Client: How does a nanobody grip a site where small and branched hydrophobic side chains lie beside a glutamate and backbone groups that need hydrogen bonds? The target is a Corynebacterium sulfur transfer protein.

Target: MINFTFNGTSMHCAELSVEQLVKQEIGHDTGVAVAINAAVVPRSQWSRMISNEDSVEILTAIQGG

Starting nanobody: QLQLVESGGGLVQAGGSMRLSCAASGSISNSVMGWHRQAPGKQRELVAAITRGLVYYDDSVKGRFTISRDNTKNTVYLQMNSLKVEDTAVYYCARFPTWRLFNYPYWGQGTQVTVSS

Here is the predicted structure of the unmutated complex.
């Protein structure tokens, strides 16, 4: 189990990657931007695992289909 | 309740520059902040958004506008360069309730920007 923040909200869950978090919370990957600890995580690095106490930010301007 | 007050608008010649400011009454450090604009007869449209680690720009303003913020002053800025007549609008500072930028935000009162040719 890890604790991290997702856009300022506390999360307590099993360890997961950026890609898994995007699928879980967004449901698509179009128009999605991600940062961890205020550093951009480019799409090619979304296999990166989220660590305990990370601050994760995600933005999307596109309502998925 | 968070209050947002925009300033810095006015009249500017096409090709000119203008900087907008948005003073917030409380902390914005963990908020998704941004700017929308509304031209006469049009719907409000998202211009830019900023978080701690991310920025977003509408395609129509990329390379010309820069969003920034100063968390110690609880202030968001929009630097607008190479202004075009089509940038004429009321500009609204926005606090987004979530990271989904298409959701309805909380708005300031707006500041008029008029670009003349």
């Amino acid at each position: 189990m890890i604790n991290f923040t997702f856009n300022g909200t506390s999360m307590h869950c099993a360890e997961l990657s950026v890609e898994q978090l995007v699928k879980q919370e967004i449901g698509h990957d179009t128009g999605v931007a991600v940062a961890i600890n205020a550093a951009v995580v480019p799409r090619s690095q979304w296999s990166r695992m989220i660590s305990n106490e990370d601050s994760v930010e995600i933005l999307t301007a596109i309502q998925g289909g | 309740q968070l209050q947002l007050v925009e300033s810095g608008g006015g009249l500017v010649q096409a090709g000119g520059s203008m900087r907008l400011s948005c003073a917030a009454s409380g902390s914005i450090s963990n908020s998704v902040m941004g700017w929308h604009r509304q031209a006469p007869g049009k719907q409000r449209e998202l211009v830019a958004a900023i978080t701690r680690g991310l920025v977003y720009y509408d395609d129509s303003v990329k390379g010309r506008f820069t969003i920034s913020r100063d968390n110690t002053k609880n202030t968001v800025y929009l630097q607008m360069n190479s202004l075009k007549v089509e940038d004429t609008a009321v500009y609204y500072c926005a606090r987004f309730p979530t990271w989904r930028l298409f959701n309805y935000p909380y708005w300031g009162q707006g500041t008029q920007v008029t670009v003349s040719s």

Consultant: Every structure and binding outcome here is computed, not measured. Numbering runs sequentially along each chain, without an antibody scheme. Initially, the binder's CDR2 loop meets the target strands around Ala35 and Glu57, while CDR3 pairs with the backbone of target Thr60.

Client: Does the binder attach better after W99Y and R100D in CDR3?

Consultant: Yes, it is predicted to attach far better, and this becomes the working design. Binder Tyr99 gives up tryptophan's contacts with target Phe6 and Ile26, keeps the Thr60 backbone bond, and gains Ile58 packing and a hydrogen bond to Glu57. Binder Asp100 loses arginine's bond to the target's Glu25 backbone. Pairing a hydroxyl with a carboxylate plausibly helps, but neither mutation is isolated.

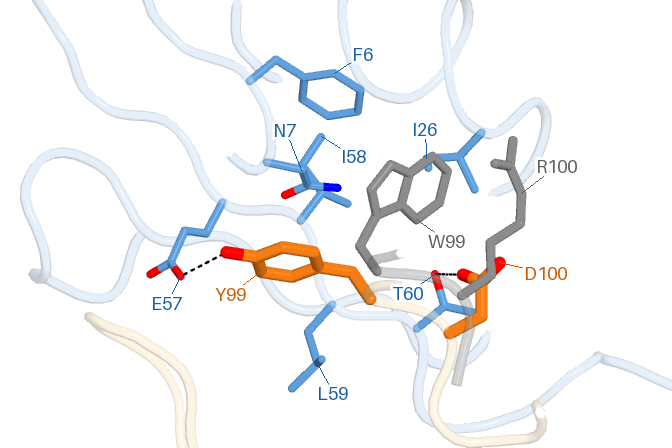
W99Y and R100D near target Phe6, Asn7, Ile26 and Glu57 to Thr60, with old side chains gray, new ones orange and target residues blue. Dashes in these pictures mark polar contacts in a single prediction; the text goes by what most predictions agree on, which may be fewer bonds.

Client: Is the interaction likely to be reinforced by L101N?

Consultant: No, it is predicted to be badly undermined. Binder Leu101 rests against target Leu59 and Ala61 and bonds to the Thr60 backbone. Asparagine yields no reliable placement, perhaps because an amide suits that nonpolar patch poorly.

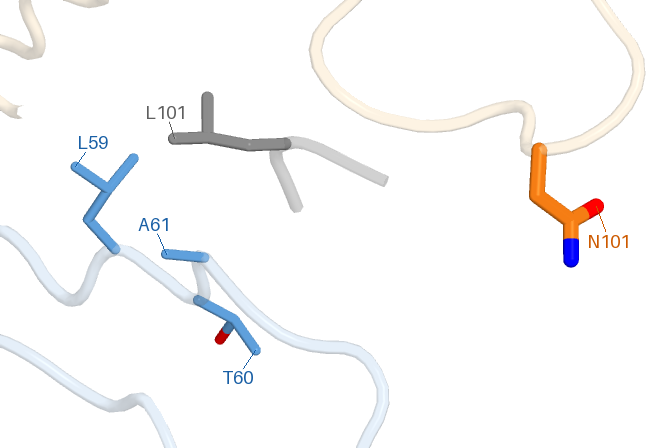
L101N overlaid on the earlier pose, beside target Leu59, Thr60 and Ala61.

Client: Does binding survive Y99W with F102P intact?

Consultant: No, predicted binding weakens sharply, and the binder's position becomes uncertain. It loses the hydroxyl that bonds to target Glu57 and the ring lying against Ile62 and Gln63. Proline may also distort the loop, but this round cannot separate the effects.

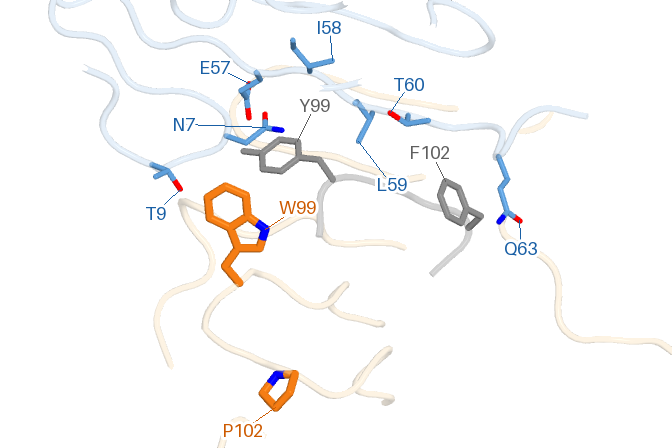
Y99W and F102P overlaid on the earlier pose, near target Asn7, Glu57, Leu59 and Gln63.

Client: Is binding impaired by L101F?

Consultant: Yes, severely in the prediction, with no dependable arrangement. Phenylalanine is still hydrophobic, so the fit against target Leu59 and Ala61 probably depends on leucine's size and shape too.

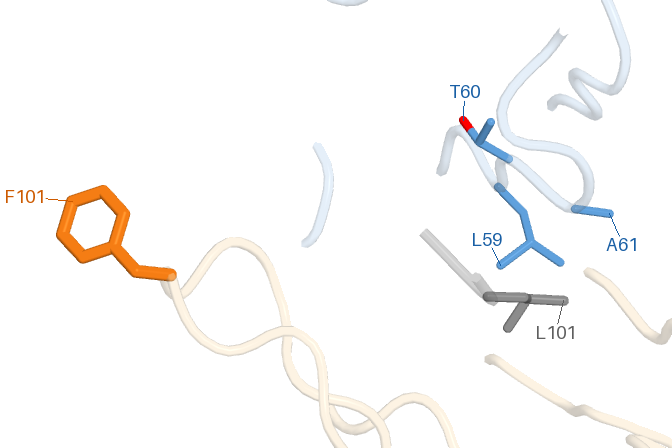
L101F overlaid on the earlier pose, beside target Leu59, Thr60 and Ala61.

Client: Does Y99R compromise recognition of the target?

Consultant: Yes, predicted recognition is heavily compromised. Binder Arg99 keeps tyrosine's packing partners and backbone bond, and forms a salt bridge with target Glu57. These contacts do not explain the loss, though partly burying a charge may be costly.

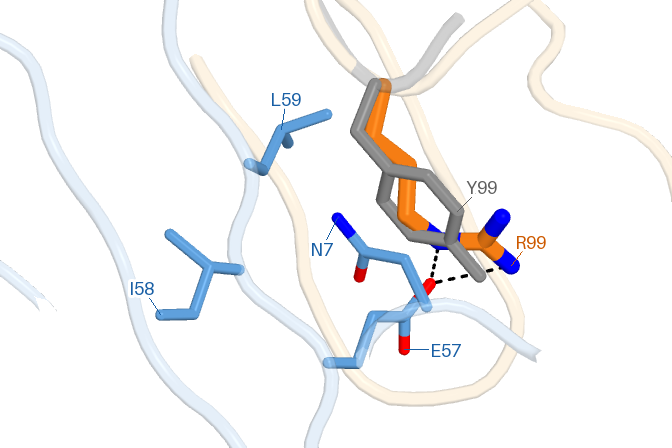
Y99R beside target Asn7, Glu57, Ile58 and Leu59.

Client: Does the binder attach better after N103D in CDR3?

Consultant: Yes, it is expected to attach better, and the mutation joins the working design. Neither side chain touches the target steadily, and binder Arg52 loses its hydrogen bond to target Ser55, so the contacts leave the gain unexplained.

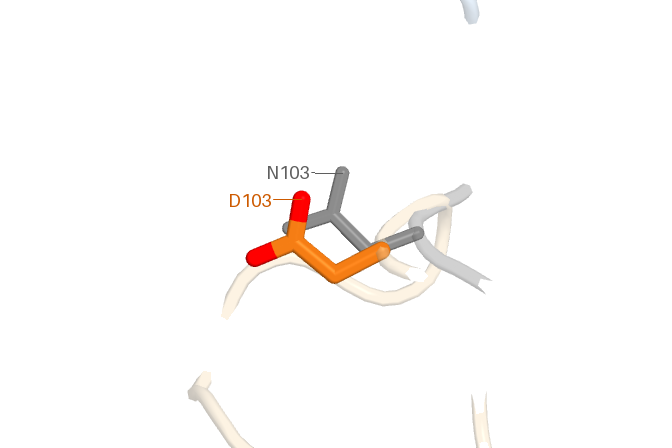
N103D, with no target residue close enough to draw.

Client: Is the interaction likely to be reinforced by Y56D in CDR2?

Consultant: No, the modelled interaction is greatly undermined. Binder Asp56 keeps tyrosine's contact with target Ala61 and adds a hydrogen bond to the Ile62 backbone. However, binder Leu101 and Phe102 both lose Ala61, and Leu101 loses its backbone bond to target Thr60. The local gain seems to come at CDR3's expense.

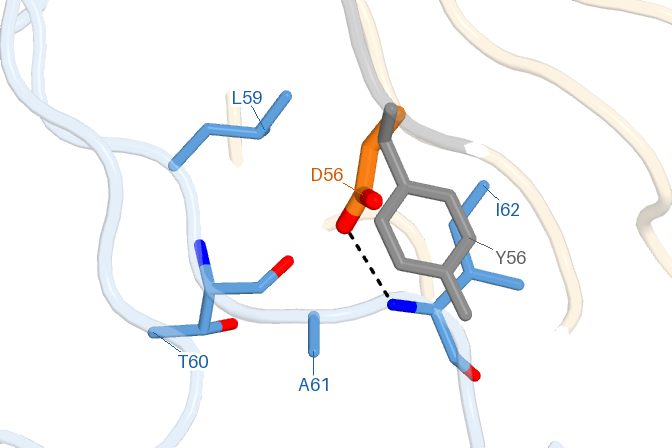
Y56D beside target Leu59, Thr60, Ala61 and Ile62.

Client: Does binding survive R52N with L54F intact?

Consultant: No, computed binding weakens greatly, leaving no trustworthy placement. In CDR2, Arg52 makes a backbone hydrogen bond with target Glu57, while binder Leu54 nestles against target Ala33, Val34, Ala35, Glu57 and Leu59. A ring may fit poorly there, though either mutation could be responsible.

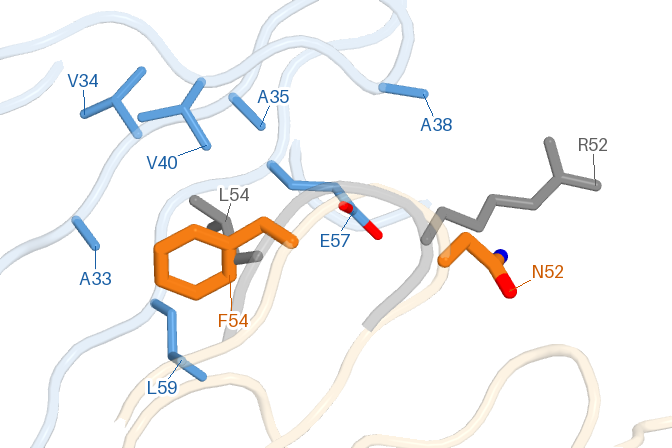
R52N and L54F near target Ala33, Val34, Ala35, Glu57 and Leu59.

Client: Is binding impaired by G53I?

Consultant: Yes, predicted binding is strongly impaired. Binder Ile53 gains packing against target Ala35, Ala38 and Glu57, but the backbone hydrogen bonds from binder positions 52 and 53 to Glu57 disappear. Glycine probably permits the loop shape those bonds need.

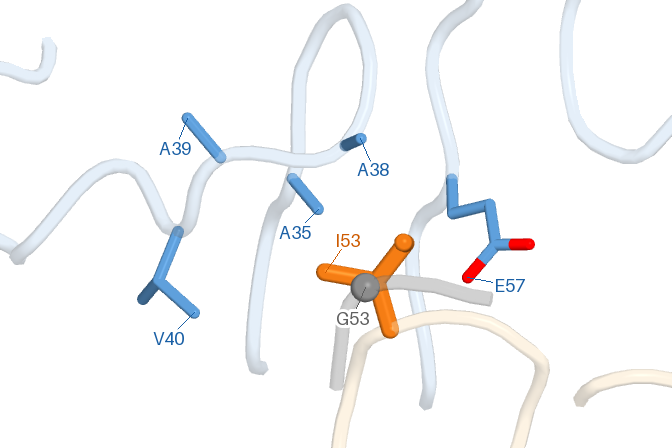
G53I beside target Ala35, Ala38 and Glu57.

Client: Do V32M and Y99T compromise recognition?

Consultant: Yes, modelled recognition suffers badly, and no convincing complex emerges. Val32 in CDR1 only grazes target Leu59, and methionine might crowd it. Threonine is probably too short to replace tyrosine's packing and its bond to target Glu57. Their separate effects are unknown.

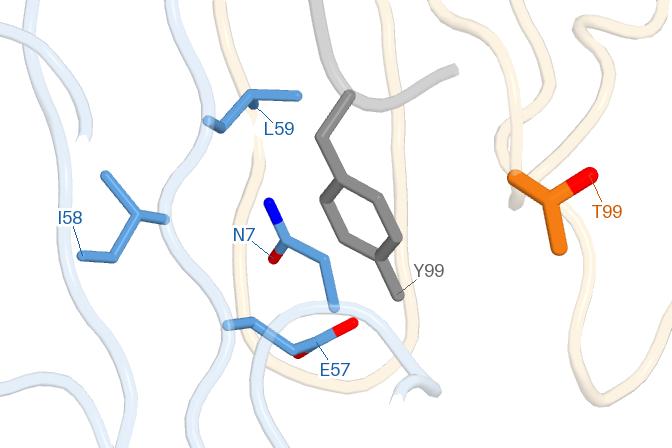
Y99T overlaid on the earlier pose, beside target Asn7, Glu57, Ile58 and Leu59.

Client: Does the binder attach better after T51I in CDR2?

Consultant: No, it is predicted to attach far less well. Isoleucine keeps contact with target Leu59 and reaches Asn7, but lacks threonine's hydroxyl for bonding to Glu57. Binder Arg52 and Gly53 also lose their bonds to that glutamate. Extra packing apparently cannot replace this polar network.

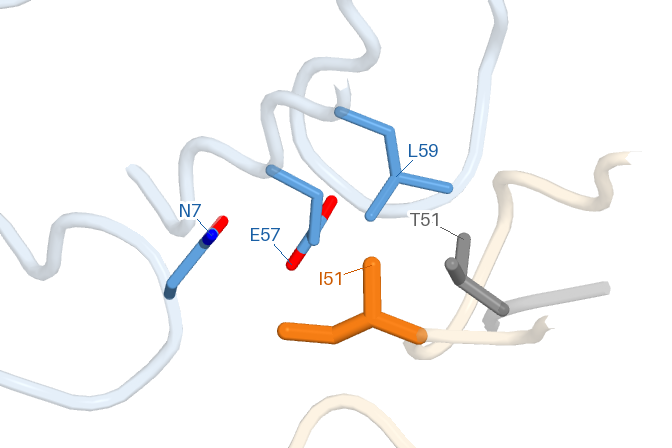
T51I beside target Asn7, Glu57 and Leu59.

Client: Is the interaction likely to be reinforced by F102A?

Consultant: Yes, the prediction has it reinforced, and the working design takes on Ala102. The ring's contacts with target Ala61, Ile62 and Gln63 vanish, and alanine merely brushes Thr60, while binder Arg52 regains its bond to target Ser55. A smaller residue may let the loops settle, although the contacts give no clear cause.

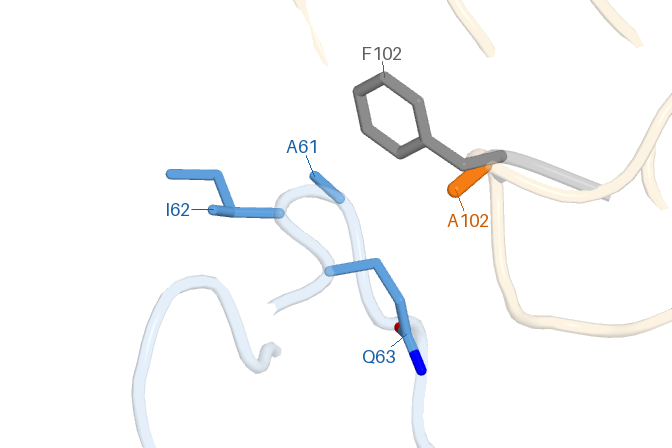
F102A beside target Ala61, Ile62 and Gln63.

Client: Does binding survive R52K with L101Y intact?

Consultant: No, predicted binding weakens drastically, with no settled placement. Lysine keeps the charge but may not reproduce arginine's bond to target Ser55, and tyrosine may crowd target Leu59 to Ala61. That echoes L101F, without isolating either mutation.

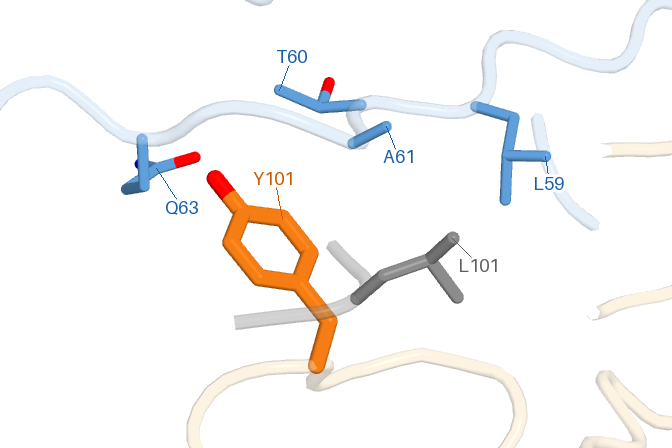
L101Y overlaid on the earlier pose, beside target Leu59, Thr60, Ala61 and Gln63.

Client: Is binding impaired by T51Y?

Consultant: Yes, computed binding is greatly impaired, and the complex is uncertain. Tyrosine has a hydroxyl too, but probably holds it too far out to copy threonine's bond to target Glu57 while fitting against Leu59.

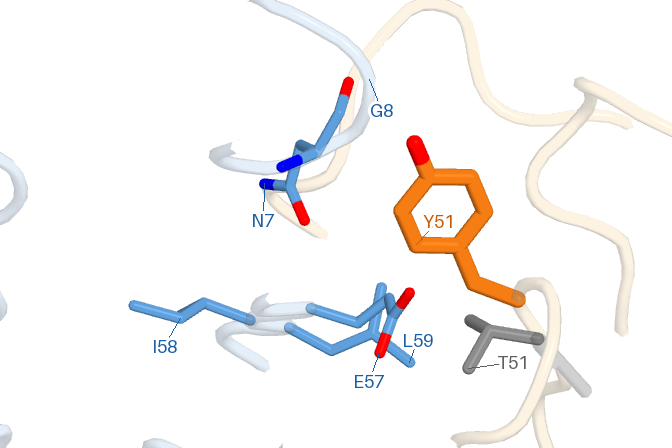
T51Y beside target Asn7, Glu57 and Leu59.

Client: Does L101P compromise recognition?

Consultant: Yes, recognition is expected to suffer severely, with no credible arrangement. Proline lacks a backbone amide hydrogen and constrains the chain, which could disrupt both pairing with target Thr60 and packing against Leu59 and Ala61.

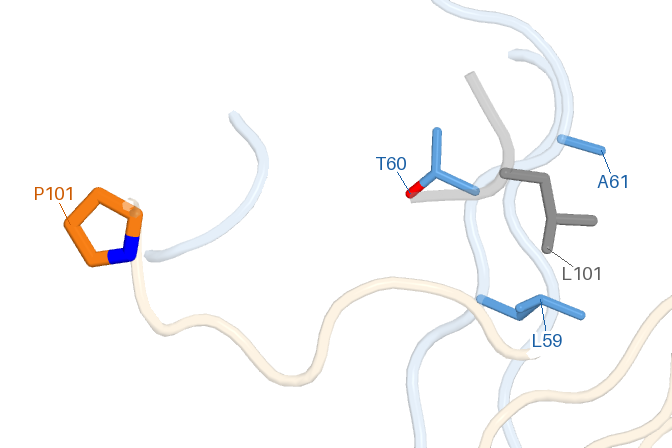
L101P overlaid on the earlier pose, beside target Leu59, Thr60 and Ala61.

Client: Does the binder attach better after R52Q and L101W?

Consultant: No, modelled attachment is far poorer, and the binder cannot be placed reliably. Glutamine may disturb the bonds to target Ser55 and Glu57, and tryptophan is probably too bulky for leucine's place by target Leu59 and Ala61. Either could account for this round's result.

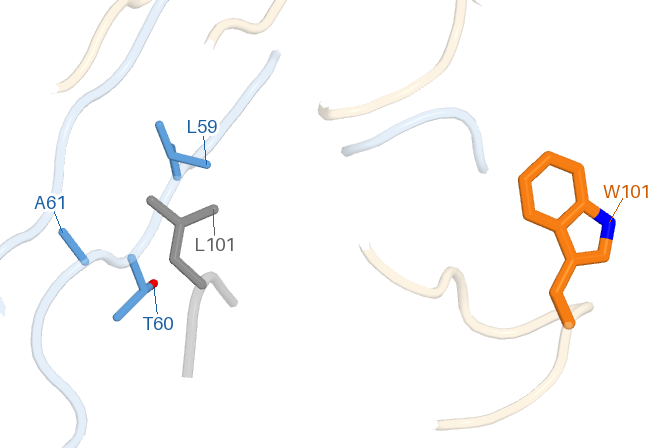
L101W overlaid on the earlier pose, beside target Leu59, Thr60 and Ala61.

Client: Is the interaction likely to be reinforced by D100N?

Consultant: No, it is predicted to stay about as it is, so the working design keeps Asp100. Both side chains only skim target Thr60, suggesting that the negative charge matters little here.

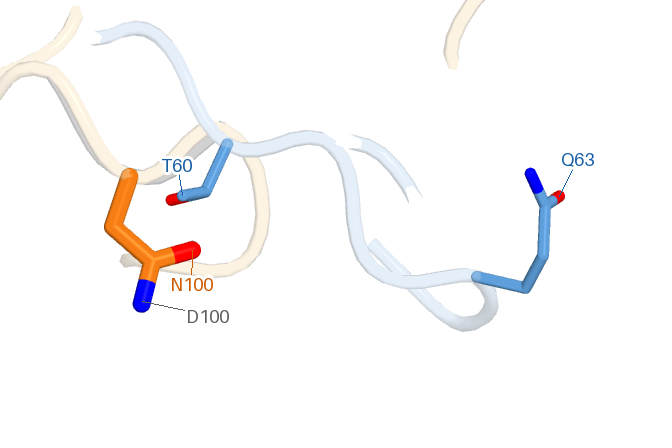
D100N near target Thr60 and Gln63.

Client: Which design comes out best overall?

Consultant: The one carrying W99Y, R100D, F102A and N103D. Its interface is confidently modelled, and it is predicted to bind far better than the start.

Its sequence: QLQLVESGGGLVQAGGSMRLSCAASGSISNSVMGWHRQAPGKQRELVAAITRGLVYYDDSVKGRFTISRDNTKNTVYLQMNSLKVEDTAVYYCARFPTYDLADYPYWGQGTQVTVSS

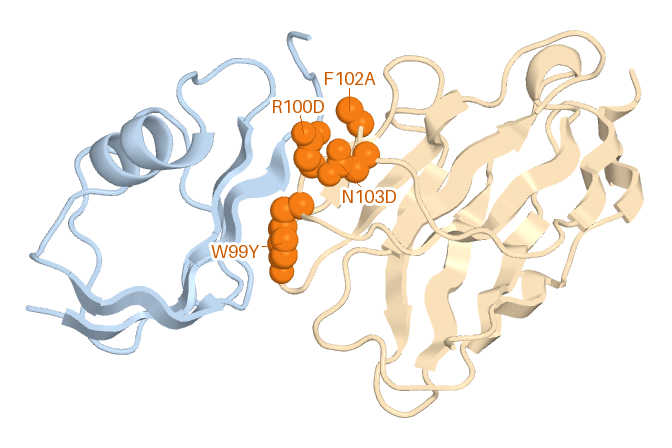
The final complex, with the target pale blue, the binder pale orange and side chains that differ from the start as orange spheres.

Client: What does this target want from a binder?

Consultant: The predictions favor hydrogen bonds around target Glu57, backbone pairing with Thr60, and closely fitted packing around Leu59. In CDR2, that means a small hydroxyl side chain at 51 and glycine at 53. The favored design also keeps Arg52 and Leu54, though neither is varied alone, and tyrosine rather than aspartate at 56. In CDR3, they favor Tyr99, which combines a ring with a hydroxyl, and the branched aliphatic Leu101. Away from these anchors, they favor alanine at 102 and aspartate at 103, and accept aspartate or asparagine at 100.

They disfavor polar, aromatic or proline replacements at binder position 101, arginine at 99, and added bulk at 51 or 53, where new packing can cost the hydrogen bonds to target Glu57.